Tuning a nanobody against an XRE family transcriptional regulator

This site on an XRE family transcriptional regulator poses a mixed chemical problem. A tryptophan and other hydrophobic side chains lie among acidic residues and a serine-containing loop, so a binder must cover nonpolar surface while satisfying the polar groups beside it. All structures and outcomes here are computed predictions, not measurements.

Target sequence: MTDPDDRFGMPDSAFKSARESHGLNSPVFRAGMYVPSRHEVATLSAAKLLPIVVDWMWESPSELIPNNDQISQLRAILLSRPDAAAPEVRELIVACEDYLKV

Starting nanobody: DVQLQESGGGLVQAGGSLRLSCAASGSTFGIKARGWWRQAPGKEREFVARITAGGSIGLADSVKGRFTISIDSAENTLALQMNRLKPEDTAVYYCFALKSRRYWGQGTQVTVSS

Predicted starting complex, target first:
């Protein structure tokens, strides 16, 4: 029973620590301070979701860098989408696979 | 830990070219991405370019068609080739590496005169 509002188990303390270390309005990591919820990964259009996922993967501060288990779960949700075969969703899945190669 | 050292910055006239390098040493296994950010005086630090371990390249819109990012595998060095430079490219350029933490170099100054 996975909470649709869950953000892949990222603890509230990680968000708090990131904001304290980099400031509430720090522009440097503003884009990567957002972690999508499981519901958002399952339901948002690929066009809206792609920048969110890319920013989380590559522009997050150290406190919010996703681990491989989190990206594996994100990929699994994408694969279970009714539109998983669509090229735009495939692009997201490939991005996850790229992240996981190391 | 990963240590990063930039080189290749300097003064160049508008329209010119410059090549930045970033040597990585220390615990370099497991790096997911390497790249460049820059910060101009009075402005926010901004993303410039990234190359992932899987070979995918990302570039900021402001530099597409002018900048190229690459890795020299023989030297384990990251490069940024900057062509058709503009005064607005003037900034301190920082190399980064992404692992379980984000590592930064000390920065190298690029100044583009008109």
């Amino acid at each position: 029973m996975t909470d649709p509002d869950d953000r892949f188990g990222m603890p509230d303390s990680a968000f708090k620590s990131a904001r304290e270390s980099h400031g509430l309005n720090s522009p440097v990591f503003r884009a990567g301070m957002y972690v999508p919820s499981r519901h958002e990964v399952a339901t948002l259009s690929a066009a809206k979701l792609l920048p969110i996922v890319v920013d989380w993967m590559w522009e997050s501060p150290s406190e919010l860098i996703p681990n491989n288990d989190q990206i594996s779960q994100l990929r699994a949700i994408l694969l279970s989408r009714p539109d998983a075969a669509a090229p735009e969703v495939r692009e997201l899945i490939v991005a996850c696979e790229d992240y996981l190669k190391v | 830990d990963v240590q990063l050292q930039e080189s290749g910055g300097g003064l160049v006239q508008a329209g010119g070219s410059l090549r930045l390098s970033c040597a990585a040493s220390g615990s370099t296994f497991g790096i997911k991405a390497r790249g460049w950010w820059r910060q101009a005086p009075g402005k926010e630090r901004e993303f410039v370019a990234r190359i992932t371990a899987g070979g995918s390249i990302g570039l900021a819109d402001s530099v597409k068609g002018r900048f190229t990012i690459s890795i020299d595998s023989a030297e384990n060095t990251l490069a940024l080739q900057m062509n058709r430079l503009k005064p607005e490219d003037t900034a301190v350029y920082y190399c980064f590496a992404l692992k379980s933490r984000r590592y930064w170099g000390q920065g190298t100054q690029v100044t583009v005169s008109s």

Numbering is sequential along each chain, not by an antibody scheme. At the start, binder A33, R50, T52 and L98 surround target W58, on a helix. Binder K32 hydrogen-bonds to target N68, CDR2 meets target D98, and CDR3 follows the target loop around S60. Each trial mutates the template, the best design so far, and only an improvement is carried forward.

Trial 1 makes I31->R/S56->V. Binder I31, in CDR1, grazes target V102, and S56, in CDR2, grazes target D98. Swapping in this pair is predicted to leave the nanobody a much weaker binder. The variant cannot be placed reliably on the target, and such light original contacts do not explain the loss or single out either mutation.

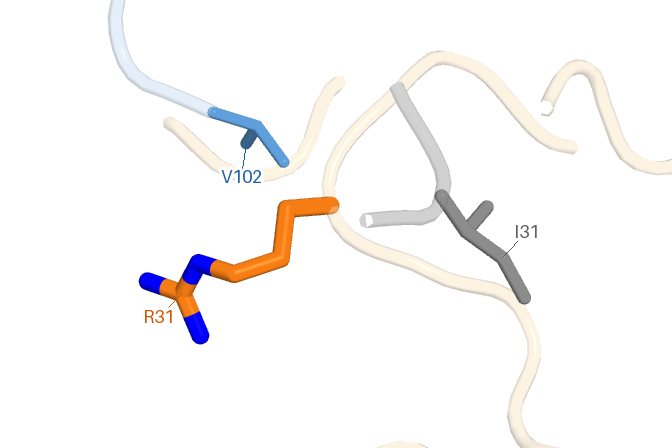
I31->R overlaid on the template's pose near target V102, with the old side chain gray, the new one orange and the target blue. Only one of the repeated predictions is pictured each time, with dashes for its possible hydrogen bonds; some don't hold up in repeat predictions, and the text doesn't count them.

Trial 2 makes R102->K in CDR3. The arginine hydrogen-bonds to the backbone of target W58 and S60 and lies against E59, while its own backbone bonds to target S62. The predicted effect on binding is detrimental. Lysine keeps the bonds to target S60 and S62 but loses the W58 and E59 contacts. Charge alone seems insufficient, since arginine's broad guanidinium group can bridge more backbone oxygens than lysine does here.

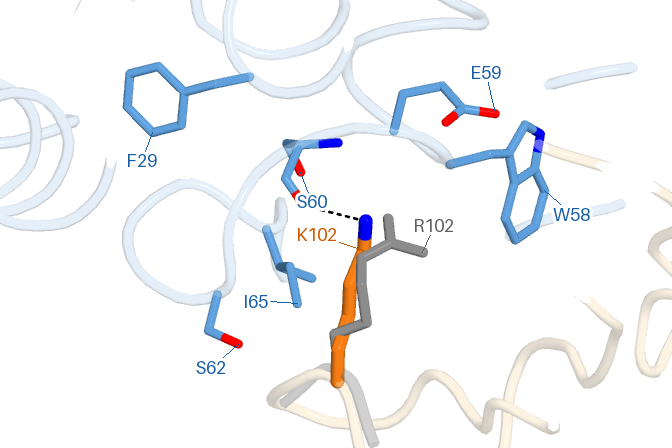
R102->K beside target W58, E59, S60 and S62.

Trial 3 makes G54->T in CDR2, where the glycine backbone hydrogen-bonds to target D98. In the computational screen, this mutation is predicted to weaken binding. Threonine rests against target D98 without that bond. Binder T52 also loses its hydrogen bond and packing with D98, and binder W37 leaves target E59. A branched side chain probably crowds a turn that needs to approach the aspartate closely.

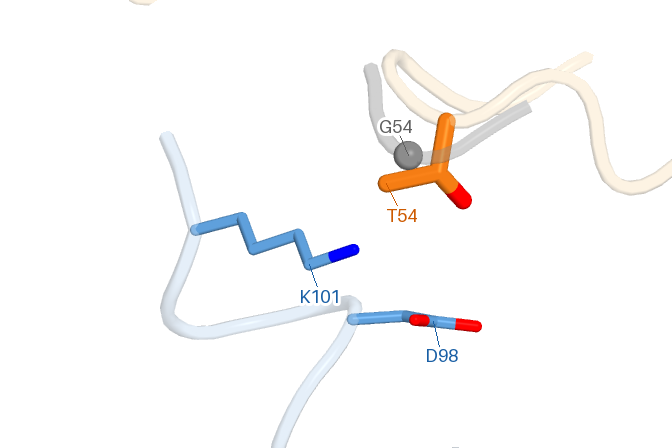
G54->T beside target D98 and K101.

Trial 4 makes G54->Y/R101->L, changing the same glycine at target D98 and a CDR3 arginine that brushes target S62 and I65. The pair is expected to weaken the complex greatly. No dependable binding geometry emerges. Crowding at position 54 would agree with the threonine result, although the leucine may contribute.

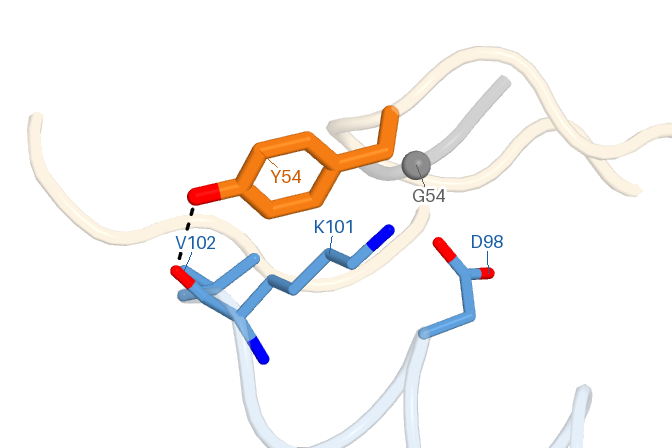
G54->Y near target D98, K101 and V102.

Trial 5 makes L98->F in CDR3, where leucine nestles against target W58 and I65. After this mutation, the binder shows a large loss in predicted affinity relative to the template. The modelled complex is too uncertain to inspect. Phenylalanine is also hydrophobic, so its larger, rigid ring is the likely difficulty.

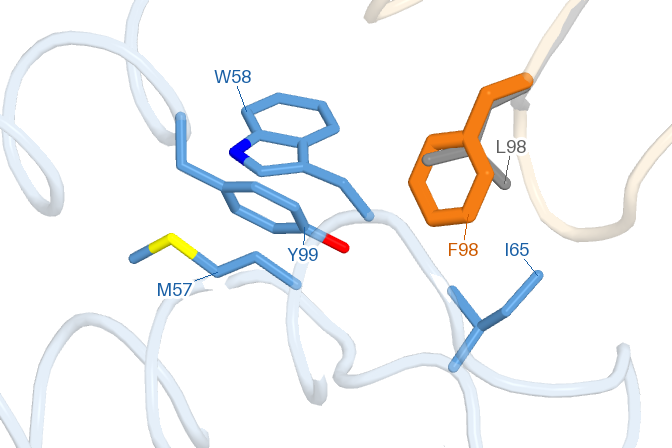
L98->F among target M57, W58, I65 and Y99.

Trial 6 makes R102->F, replacing the arginine that bonds to the backbone of target W58 and S60. Swapping in phenylalanine is predicted to give a far weaker binder. There is no trustworthy pose, but a phenyl ring has neither charge nor hydrogen-bond donors, and it presumably leaves those backbone oxygens without a partner.

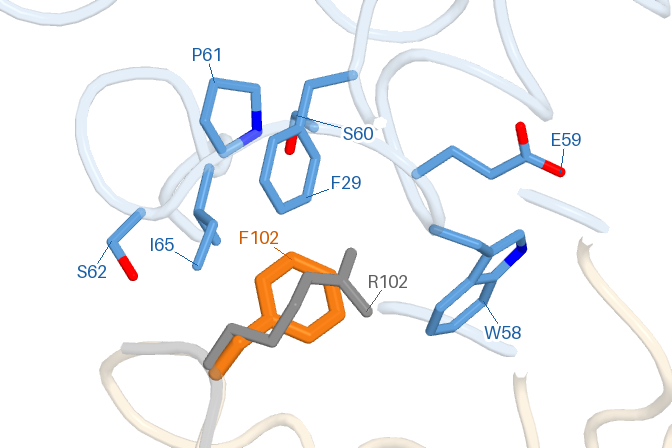
R102->F overlaid on the template's pose near target F29, W58, E59 and S60.

Trial 7 makes G54->D/K99->E. The glycine bonds to target D98, and binder K99, in CDR3, only skims target I65. The computed effect on binding is strongly detrimental, and the variant finds no convincing position. Both mutations make the binder more negative near an acidic site, so repulsion is plausible, though their shares cannot be separated.

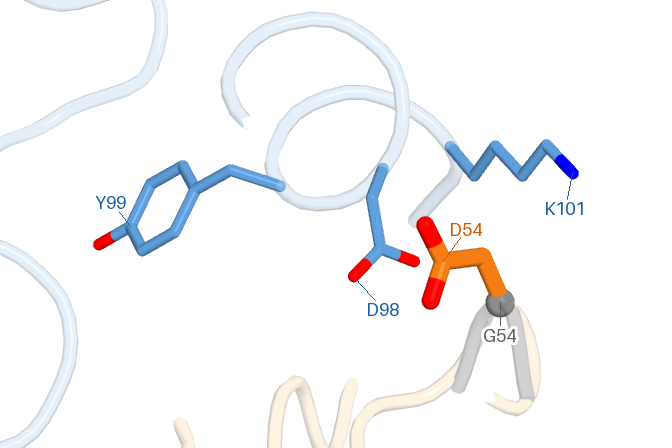
G54->D overlaid on the template's pose near target D98, Y99 and K101.

Trial 8 makes R50->M in CDR2, where arginine lies against target W58. The screen predicts much weaker binding and yields no reliable arrangement. Methionine is long and flexible but uncharged, which suggests that the arginine offers more than nonpolar bulk. A guanidinium group can attract both an aromatic face and nearby acids.

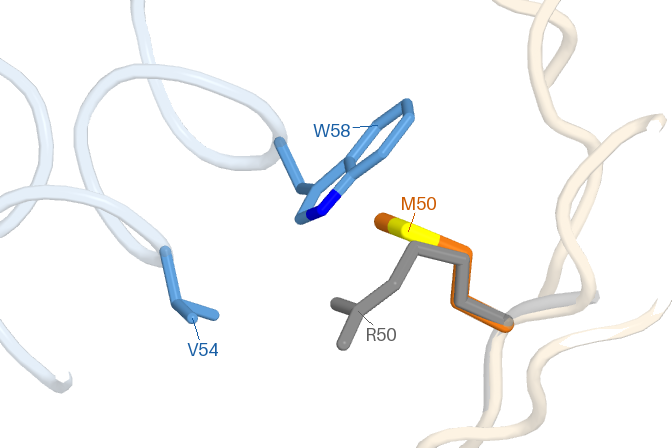
R50->M overlaid on the template's pose beside target V54 and W58.

Trial 9 makes R50->L at the same contact with target W58. This mutation is expected to weaken the complex severely. Again the new contacts cannot be read. Leucine gives up reach as well as charge, supporting the inference that hydrophobicity alone does not serve this side of the tryptophan.

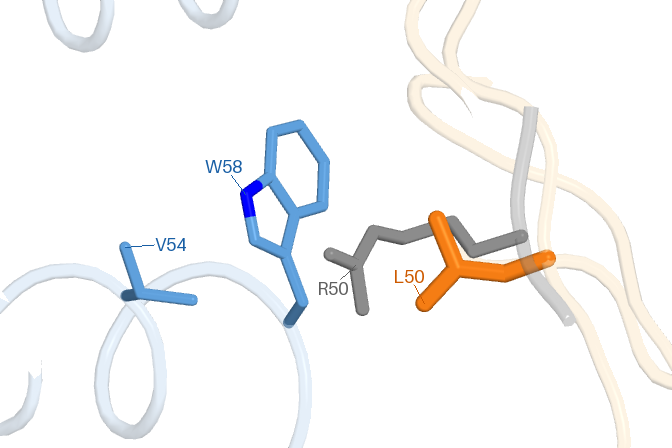
R50->L beside target V54 and W58.

Trial 10 makes R50->F/S56->I, altering the CDR2 residues that press on target W58 and graze target D98, respectively. Afterward, modelled affinity falls far below the template's, with no credible pose. The isoleucine clouds the attribution, but the result fits the other two removals of R50.

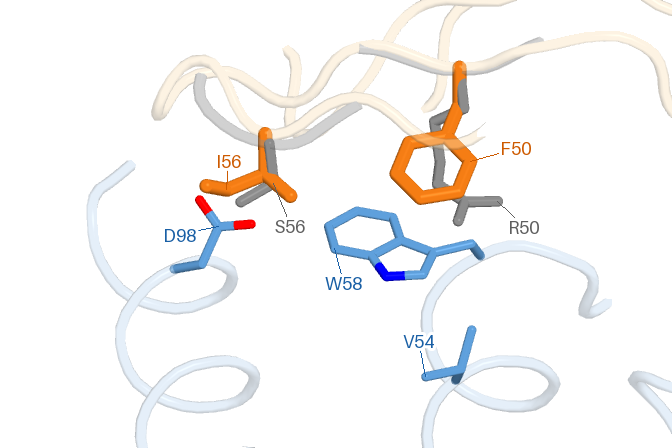
R50->F/S56->I overlaid on the template's pose near target V54, W58 and D98.

Trial 11 makes I31->L/R102->Y. Binder I31 lightly meets target V102, while binder R102 holds the backbone of target W58 and S60. Swapping in these residues is predicted to leave a much weaker binder, whose placement is uncertain. Loss of the arginine is the likelier cause, given the single mutations at that position.

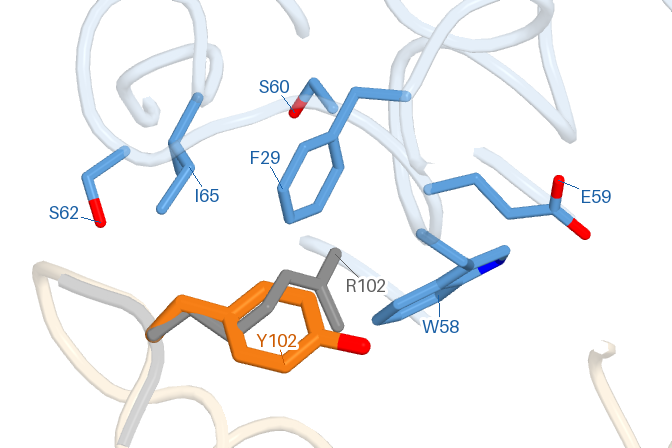
R102->Y overlaid on the template's pose near target F29, W58, E59 and S60.

Trial 12 makes S100->N/R101->T in CDR3. Both original residues have only glancing contact with target S62 and I65. The predicted effect on binding is about neutral, so the template stays. Threonine gains a hydrogen bond to target S62, and asparagine brushes target I65. A bond at the rim may earn little because it replaces one to water.

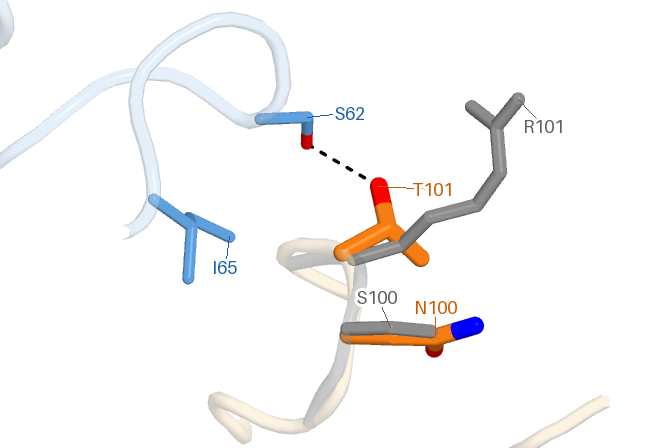
S100->N/R101->T beside target S62 and I65.

Trial 13 makes L98->Y, returning to the leucine against target W58 and I65. After the change, the binder shows a large drop in computed affinity, and no well-defined complex. Tyrosine and phenylalanine fare alike, suggesting that this space does not accommodate an aromatic ring.

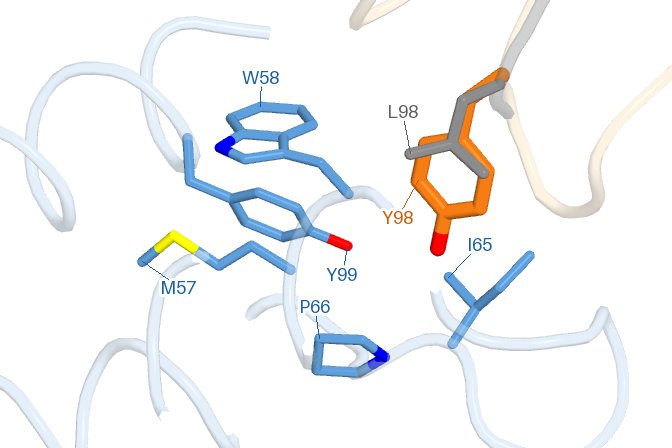
L98->Y overlaid on the template's pose among target M57, W58, I65 and Y99.

Trial 14 makes A33->V/R101->S. The CDR1 alanine sits against target W58, and the arginine skims target S62 and I65. In the screen, the pair is predicted to weaken binding. Valine and serine keep those respective contacts, and binder framework W104 gains one with target V28. The contacts do not explain the decline.

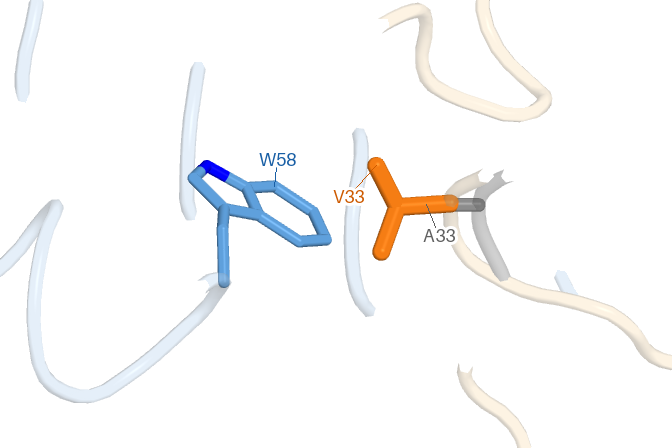
A33->V beside target W58.

Trial 15 makes A53->I in CDR2, where alanine just reaches target V102. The mutation is expected to weaken the complex greatly. With no reliable structure, one can only infer that a bulky, branched residue disturbs the neighboring binder T52 and G54 as they approach target D98.

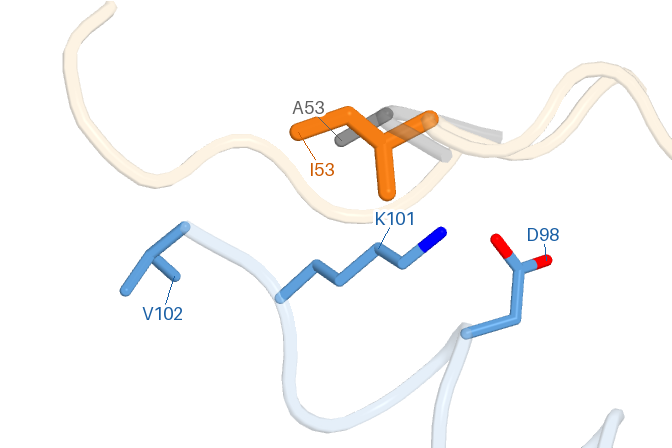
A53->I near target D98, K101 and V102.

Trial 16 makes L98->I/R101->W in CDR3. The leucine rests on target W58 and I65, and the arginine grazes target S62 and I65. Swapping in this pair is predicted to make the nanobody a stronger binder, and the variant becomes the template. Isoleucine keeps both of leucine's partners, tryptophan settles against target S62, and binder K32 gains contact with target W58. The indole may cover the rim better while isoleucine preserves an aliphatic fit, but neither mutation is tested alone.

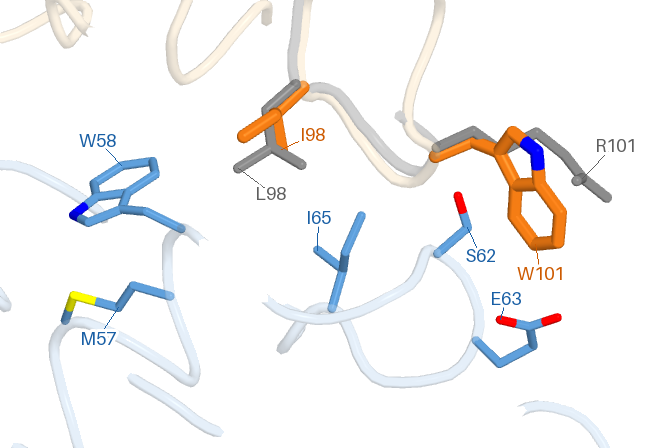
L98->I/R101->W near target W58, S62 and I65.

Trial 17 makes S100->N on this new template, at a serine in marginal contact with target S62 and I65. The predicted effect on binding is favorable, and the mutation joins the template. Asparagine touches the same residues just as lightly, so the contacts offer no explanation. It was part of a neutral pair in trial 12, so its value may depend on its neighbors.

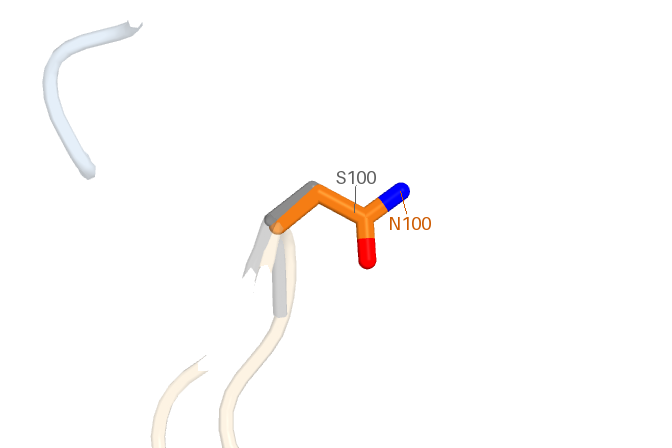
S100->N, with no target residue close enough to be drawn.

Trial 18 makes W101->K/R102->Y. The tryptophan lies against target S62. The arginine, in this template, leans on target F29 and E59 and bonds to the backbone of target W58 and S60. After these mutations, the binder shows a large loss in predicted affinity relative to the template. Lysine only brushes target S62 and I65. Tyrosine keeps the hydrogen bonds and meets target F29, P61 and I65, but no longer E59. Losing the cation beside that glutamate, the indole's packing, or both may account for the result.

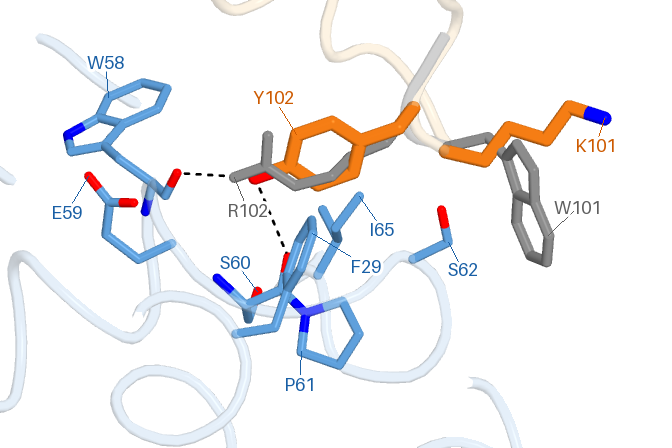
W101->K/R102->Y near target F29, W58, E59, S60, P61 and S62.

The best design is the template from trial 17, carrying L98->I/S100->N/R101->W, and it is predicted to bind far better than the starting nanobody.

Final sequence: DVQLQESGGGLVQAGGSLRLSCAASGSTFGIKARGWWRQAPGKEREFVARITAGGSIGLADSVKGRFTISIDSAENTLALQMNRLKPEDTAVYYCFAIKNWRYWGQGTQVTVSS

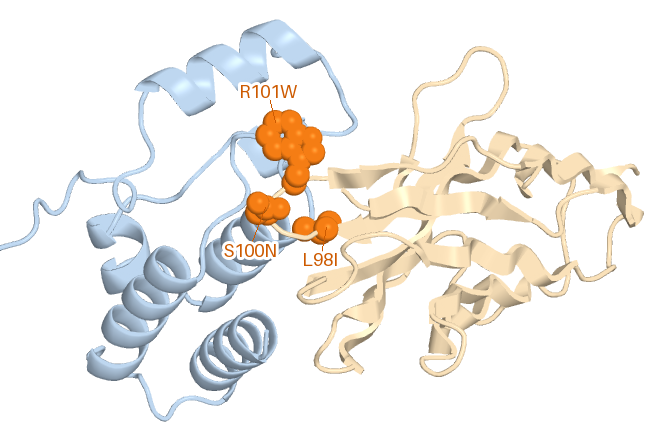
The whole final complex, with the target pale blue, the binder pale orange and the side chains that differ from the start as orange spheres.

The final interface is modelled with confidence, and the predictions favor a close-fitting collar around target W58, made of binder K32, A33, R50, T52 and I98. Binder position 98 suits a branched aliphatic side chain rather than an aromatic one. Position 50 favors arginine, which in the final model also forms a salt bridge with target E59, while binder K32 keeps its hydrogen bonds to target N68 and the backbone of target Y99.

Beside this collar, the predictions favor arginine at binder position 102, where it combines positive charge with hydrogen bonds to the target backbone. They also favor a compact CDR2 turn, with binder T52 and G54 bonding to target D98 and a small A53 between them. Binder framework residues W37, E44 and W104 add contacts with target V28, P27 and F29, respectively.

The predicted gains come in CDR3, from isoleucine at 98 together with tryptophan at 101, followed by asparagine at 100. The changes to avoid are added bulk at binder positions 53 and 54, rings at 98, hydrophobic replacements for R50 or R102 and, more tentatively, extra negative charge facing this acidic site.